# Fitting a minibinder to a cysteine-rich CPCC domain

The surface we are covering is a patch of short strands and loops, where acidic side chains lie among aromatic rings and exposed backbone. It belongs to a cysteine-rich CPCC domain-containing protein from Bacillota, and our 85-residue minibinder meets it mainly with helices 2 and 3. Every structure and binding effect here is predicted, not measured.

Target sequence: MENICPVCNYNKLFEPPYDSDGYGSDEICPCCGFQFGCDDYPDKMESQRRWREEWIKKGCIWFSKGRPAPYQWNAKEQLNKKND

Starting binder: SLEELMKMSYADMTPEERKIYKRARLLISLTNLLVKYAGKLGDERFQRFVELIRERYEGEGFDFDEIMKKAKKEAKKRLKALAAQ

Predicted starting complex, target first:
């Protein structure tokens, strides 16, 4: 919820992706590579949707080499995780 | 100009305009982070943010080191202005 990437559901961002005023954190999700406040213009939800579709199309590849995927990470389990 | 590009819809931009826009966003993001973490540049969180931005934008063909140099100059200006308040 708070530190959860709305694109790929990765749940250990260092900051919430957007603040209370809607401004992006400038953080890049290590999982999908989306940058909050940069890749979400002009339409936040459409930009997130397109990024997610491309990420899935490319095989759900973990983006960051310097911040590697958690042990036994599984993209399908992450995408299917329900975030209340 | 950058200001004009930031007012345009991304969907209406040509590929060249989109590249200019992304370069400008990279400069703004790095400047923002340098100001936010002023005095804390050794902080692990700051280092991780910068490393991920490098990974992302160098993969898209941008010269990260060039833009970081510009961001440092802009951050210095911003910090001096803040200190003068």
């Amino acid at each position: 919820m708070e530190n959860i990437c709305p694109v790929c559901n990765y749940n250990k961002l260092f900051e919430p992706p957007y603040d209370s005023d809607g401004y992006g954190s400038d953080e890049i999700c290590p999982c999908c590579g989306f940058q909050f406040g940069c890749d979400d213009y002009p339409d936040k939800m459409e930009s997130q949707r397109r990024w997610r579709e491309e990420w899935i199309k490319k095989g759900c590849i973990w983006f960051s080499k310097g911040r590697p995927a958690p042990y036994q990470w599984n993209a399908k389990e992450q995408l299917n995780k329900k975030n209340d | 100009s950058l200001e004009e590009l930031m007012k345009m819809s991304y969907a209406d931009m040509t590929p060249e305009e989109r590249k200019i826009y992304k370069r400008a966003r990279l400069l703004i993001s790095l400047t923002n982070l340098l100001v936010k973490y002023a005095g804390k540049l050794g902080d692990e969180r700051f280092q991780r943010f910068v490393e991920l931005i490098r990974e992302r934008y160098e993969g898209e063909g941008f010269d990260f080191d060039e833009i970081m140099k510009k961001a440092k100059k802009e951050a210095k200006k911003r910090l001096k202005a803040l200190a003068a308040q």

## Y57N

Problem: Can asparagine stand in for Tyr57 on the binder's helix 3?

Solution: Y57N is a far poorer predicted binder, so we keep tyrosine. Tyr57 hydrogen-bonds to target Gln35, whereas the mutant has no reliable placement. Asparagine can hydrogen-bond too, but probably lacks the reach.

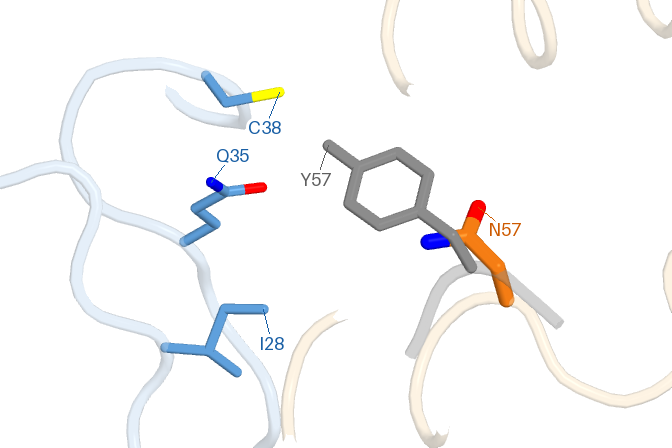
Y57N, with the old side chain gray, the new one orange, and target Ile28, Gln35 and Cys38 blue. Here and below, any dashes link polar atoms that lie close in one sampled model; the description keeps to bonds found in a majority of the models.

## R56Q

Problem: What if the neighbouring binder residue, Arg56, becomes glutamine?

Solution: R56Q is expected to reduce affinity sharply and is dropped. Arginine lies against target Ile28, Trp51 and Phe63, hydrogen-bonds to the Gly33 backbone and forms a salt bridge with Asp39. The mutant docks unconvincingly, plausibly because glutamine is shorter and neutral.

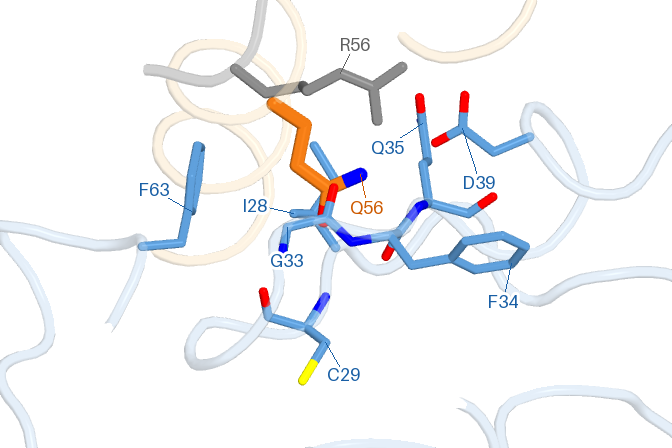
R56Q overlaid on the earlier pose, near target Ile28, Gly33 and Asp39.

## R45L

Problem: How does leucine fare in place of binder Arg45 on helix 3?

Solution: R45L leaves predicted affinity about unchanged, and arginine stays. Both side chains rest on target Phe14, suggesting that leucine can imitate arginine's hydrocarbon stem.

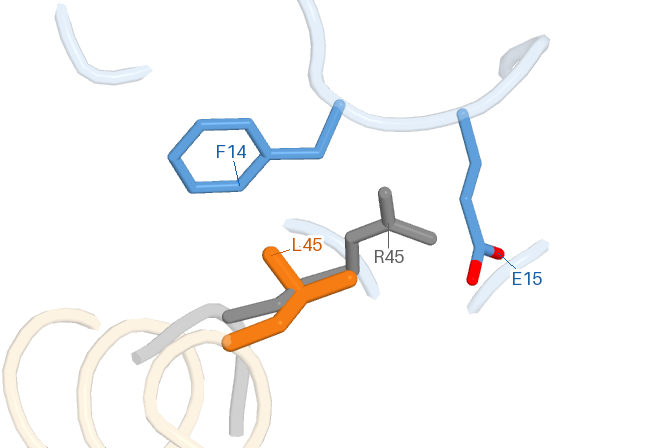
R45L beside target Phe14 and Glu15.

## L33H and R56M

Problem: Suppose the binder takes histidine at 33, on helix 2, and methionine at 56. What follows?

Solution: L33H with R56M gives a much poorer predicted binder, which we discard. Binder Leu33 touched target Asp26, but the mutant has no trustworthy pose to compare. Methionine cannot form a salt bridge with target Asp39, a likely cost, though histidine may share the blame.

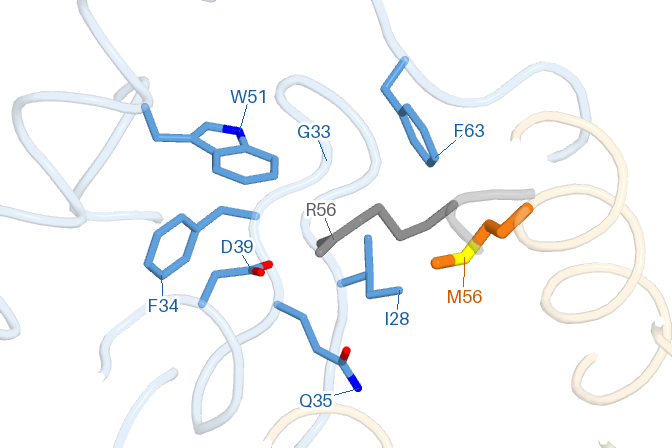
R56M overlaid on the earlier pose, near target Asp39, Trp51 and Phe63.

## Y10Q

Problem: What does glutamine do in place of Tyr10, in a binder loop?

Solution: Y10Q is expected to enhance affinity and enters the working design. Tyrosine grazed target Tyr41 and Pro42; glutamine brushes only Tyr41. That target residue gains contact with binder Arg25 but loses its backbone hydrogen bond with binder Met6. These exchanges do not clearly explain the gain.

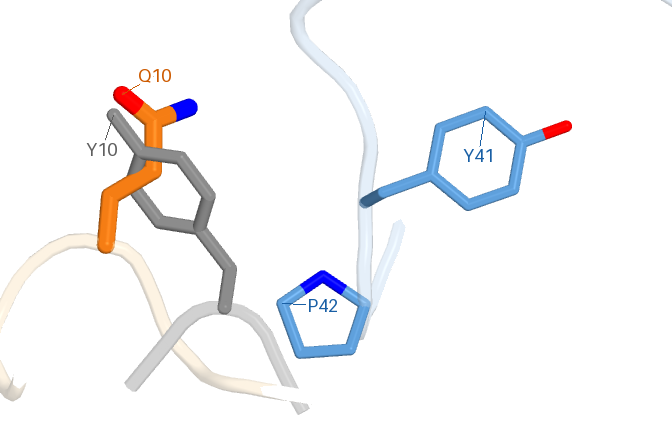
Y10Q beside target Tyr41 and Pro42.

## R48A and R56K

Problem: On binder helix 3, what if Arg48 becomes alanine and Arg56 lysine?

Solution: R48A with R56K makes a better predicted binder, and both carry forward. Alanine still touches target Phe14. Lysine gives up target Trp51 but keeps the Gly33 hydrogen bond and Asp39 salt bridge. Its charge may explain why it is tolerated where glutamine was not, but neither edit can claim the gain alone.

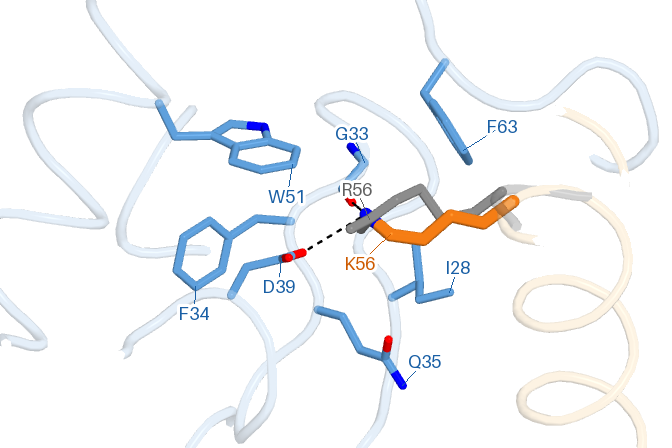
R56K among target Gly33, Asp39 and Trp51.

## I53K

Problem: What happens when lysine replaces Ile53 on binder helix 3?

Solution: We expect I53K to reduce affinity, so isoleucine stays. Lysine preserves the contact with target Ile28 and adds a salt bridge and backbone hydrogen bond to Asp26. However, binder Ser29 loses target Gln35, and binder Leu33 loses target Asp26. Those losses may outweigh the new bonds.

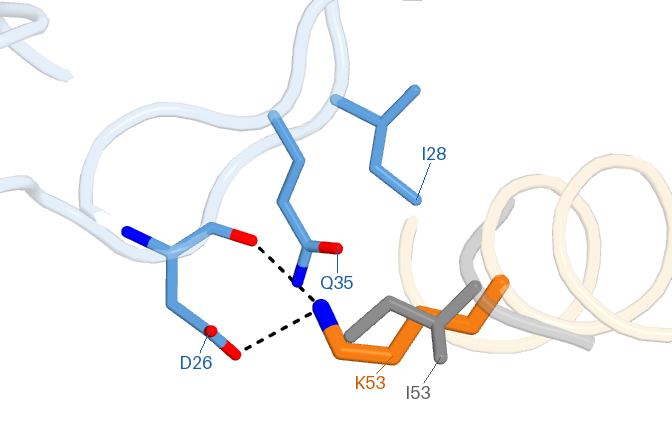
I53K near target Asp26, Ile28 and Gln35.

## S29A

Problem: What comes of removing the hydroxyl from Ser29 on binder helix 2?

Solution: S29A is a poorer predicted binder and is set aside. Serine hydrogen-bonds to target Asp26 and Gln35, while alanine simply rests against Asp26. Binder Tyr37 also loses its bond to target Glu15, and new bonds elsewhere apparently fail to compensate here.

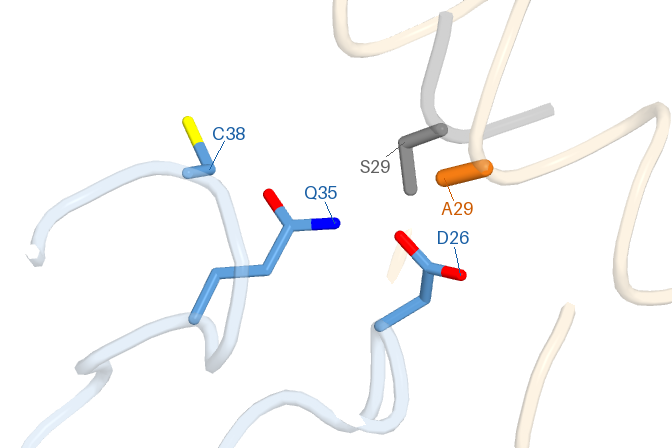
S29A near target Asp26, Gln35 and Cys38.

## K22L and S29A

Problem: And if that alanine comes with leucine replacing Lys22 on the same helix?

Solution: Together, K22L and S29A are expected to enhance affinity, and both join the working design. Alanine again trades hydrogen bonds for packing against target Asp26. Lysine had no stable partner, and leucine only skims target Cys38. Nearby, binder Met6 meets target Tyr41, binder Gln10 bonds to target Asp39, and binder Tyr21 bonds to the target's Cys38 backbone. Comparison with the previous mutant credits K22L, which perhaps helps this region settle.

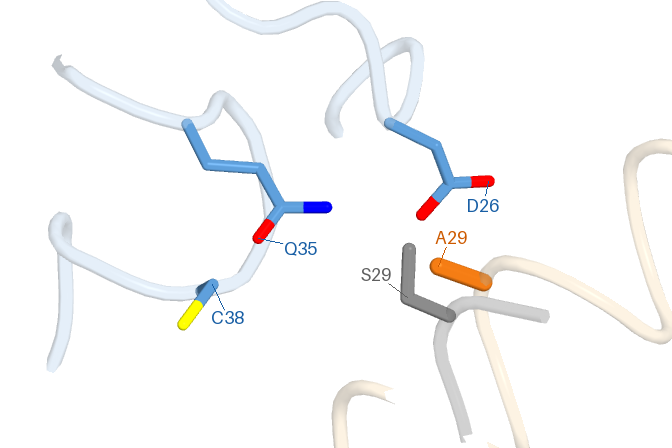
S29A in the double mutant, near target Asp26, Gln35 and Cys38.

## L26F

Problem: How does phenylalanine compare with Leu26 on binder helix 2?

Solution: L26F is about an equal predicted binder and is not adopted. Neither side chain makes lasting contact with the target, which probably explains the indifference.

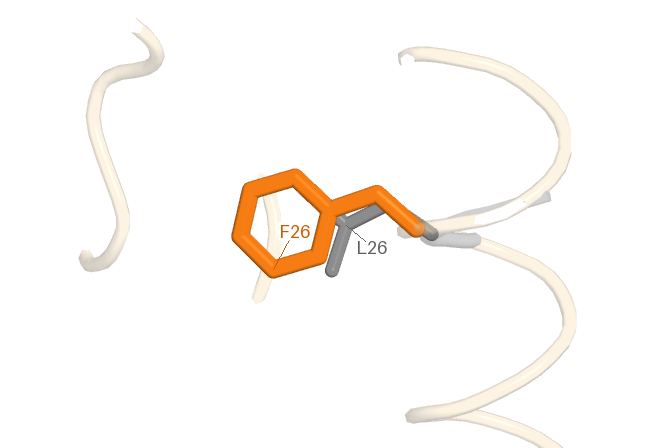
L26F, with no target residue close enough to draw.

## Q10K and L52I

Problem: What about lysine at binder loop position 10, with isoleucine replacing Leu52 on helix 3?

Solution: Q10K with L52I is expected to reduce affinity, so neither stays. Position 10 trades its hydrogen bond with target Asp39 for one to the Tyr41 backbone. Isoleucine, branching closer to the main chain, keeps target Ile28, Pro30 and Ser64 but exchanges Phe63 for Arg67. Either trade could be responsible.

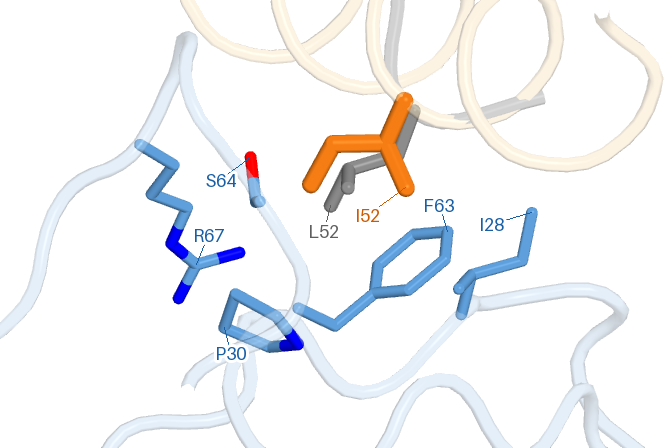
L52I among target Ile28, Pro30, Phe63 and Arg67.

## S9Y

Problem: What if Ser9 in the binder loop grows into tyrosine?

Solution: Predicted affinity holds roughly level with S9Y, and we retain serine. Serine lightly touches target Tyr41, Pro42 and Arg50; tyrosine packs against these and Glu46. Broader contact, then, need not improve a design.

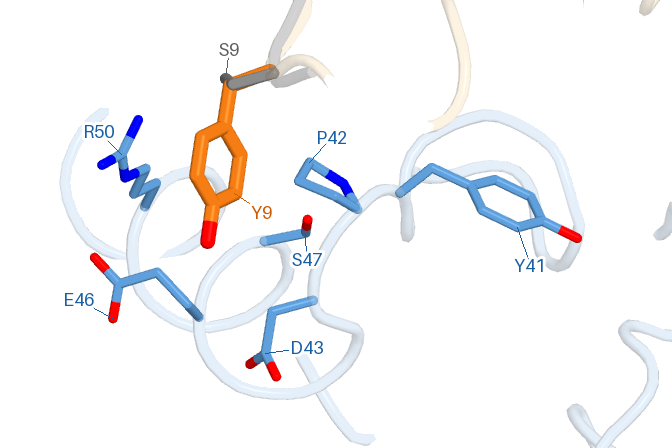
S9Y near target Tyr41, Pro42, Glu46 and Arg50.

## R25L and N32Y

Problem: How does binder helix 2 respond to leucine at 25 and tyrosine at 32?

Solution: R25L with N32Y yields a far poorer predicted binder, and we drop both. Arginine hydrogen-bonded to the target's Gly37 backbone and lay against Cys38, while asparagine bonded to target Asp26. No dependable pose remains. Leucine's nonpolar side chain or tyrosine's bulk could be the cause.

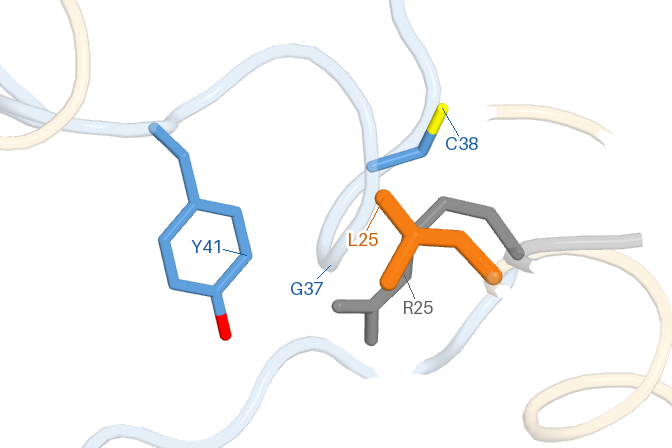
R25L overlaid on the earlier pose, near target Gly37, Cys38 and Tyr41.

## K56Y and Y57W

Problem: Can binder positions 56 and 57 take tyrosine and tryptophan?

Solution: K56Y with Y57W is expected to reduce affinity greatly, and neither is kept. The mutant cannot be placed with confidence. It lacks the charge that paired with target Asp39 and the original tyrosine that bonded to target Gln35; either absence may matter.

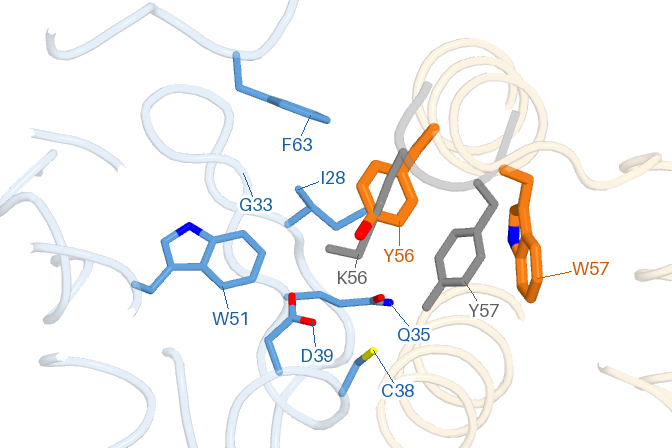
K56Y and Y57W overlaid on the earlier pose, near target Gln35 and Asp39.

## K56A

Problem: What if binder Lys56 alone changes, to alanine?

Solution: K56A is a much poorer predicted binder, so lysine remains. No credible complex emerges, presumably because a methyl group can supply neither the bonds to target Gly33 and Asp39 nor lysine's packing against Ile28 and Gln35.

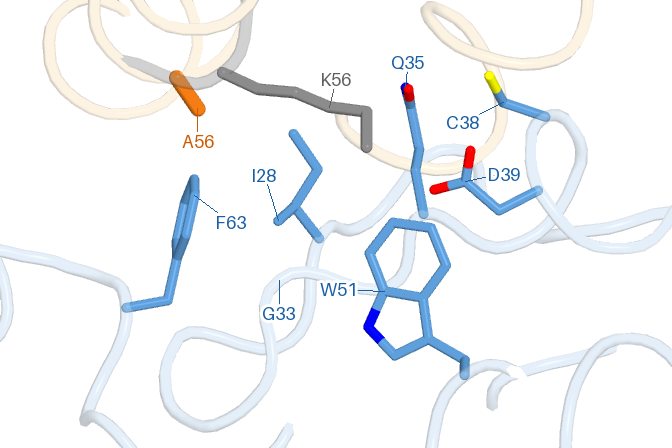
K56A overlaid on the earlier pose, near target Ile28, Gly33 and Asp39.

## I53K, with Leu22 and Ala29 in place

Problem: How does lysine at 53 fare in the current working design?

Solution: This time I53K is expected to enhance affinity, and we keep it. Like isoleucine it touches target Ile28, but it also lies against Asp26 and hydrogen-bonds to that residue's backbone, without a salt bridge. With binder Ser29 already replaced, there is no serine hydrogen bond to disturb, which may explain the reversal.

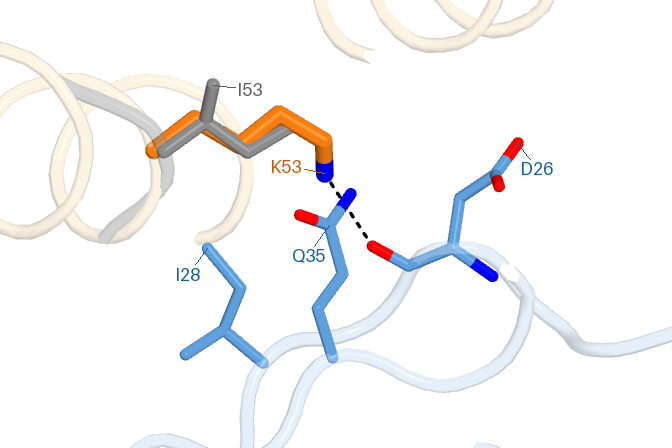
I53K beside target Asp26, Ile28 and Gln35.

## E55A and K56R

Problem: What if Glu55 on binder helix 3 becomes alanine while 56 returns to arginine?

Solution: E55A with K56R makes a far poorer predicted binder and is rejected. Alanine loses glutamate's hydrogen bonds to target Ser64 and the Lys65 and Gly66 backbone. The binder shifts, and arginine bonds to the target's Gly24 backbone instead of Gly33 and Asp39. Since arginine fitted earlier designs, suspicion falls on E55A, though no mutant isolates it.

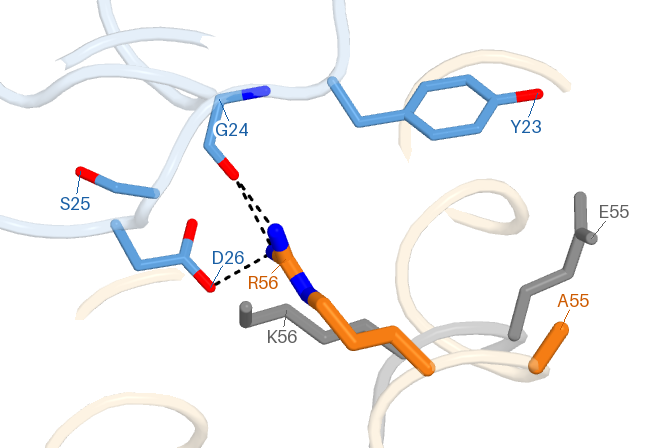
K56R and E55A, with the old binder overlaid on the new pose, near target Tyr23, Gly24, Ser25 and Asp26.

## What does this target want?

The best design carries Y10Q, K22L, S29A, R48A, I53K and R56K. It is a far better predicted binder than the start, with a confidently modelled interface.

Final binder: SLEELMKMSQADMTPEERKIYLRARLLIALTNLLVKYAGKLGDERFQAFVELKREKYEGEGFDFDEIMKKAKKEAKKRLKALAAQ

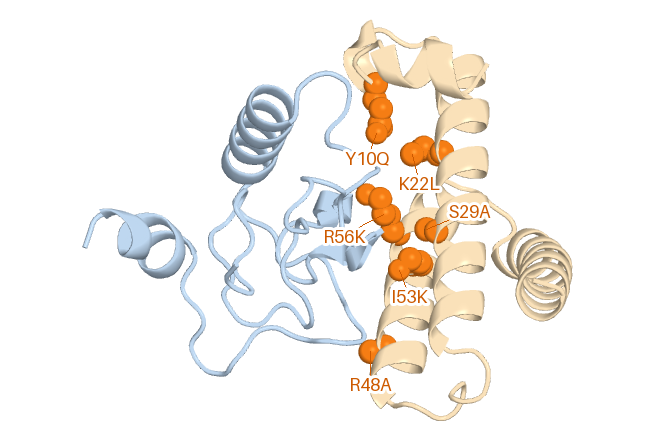
The final complex, with the target pale blue, the binder pale orange and the changed side chains as orange spheres.

On binder helix 3, the predictions favor a long, positive side chain at 56 reaching target Gly33 and Asp39. Beside it, they favor tyrosine at 57 for target Gln35, and probably glutamate at 55 for the target's Ser64 loop. Binder Phe49 and Leu52 supply nonpolar packing against target Phe14 and Ile28, respectively.

On helix 2, the favored design keeps Arg25 against the target backbone and pairs Leu22 with Ala29, the setting in which binder Lys53 helps. In the binder loop, glutamine is preferred to tyrosine at 10.

The predictions argue against neutral residues at 56 and a short side chain at 57, and show no reward for extra bulk at 9 or 26. Above all, they favor judging an edit alongside its neighbours, since the same substitution can hurt one design and help another.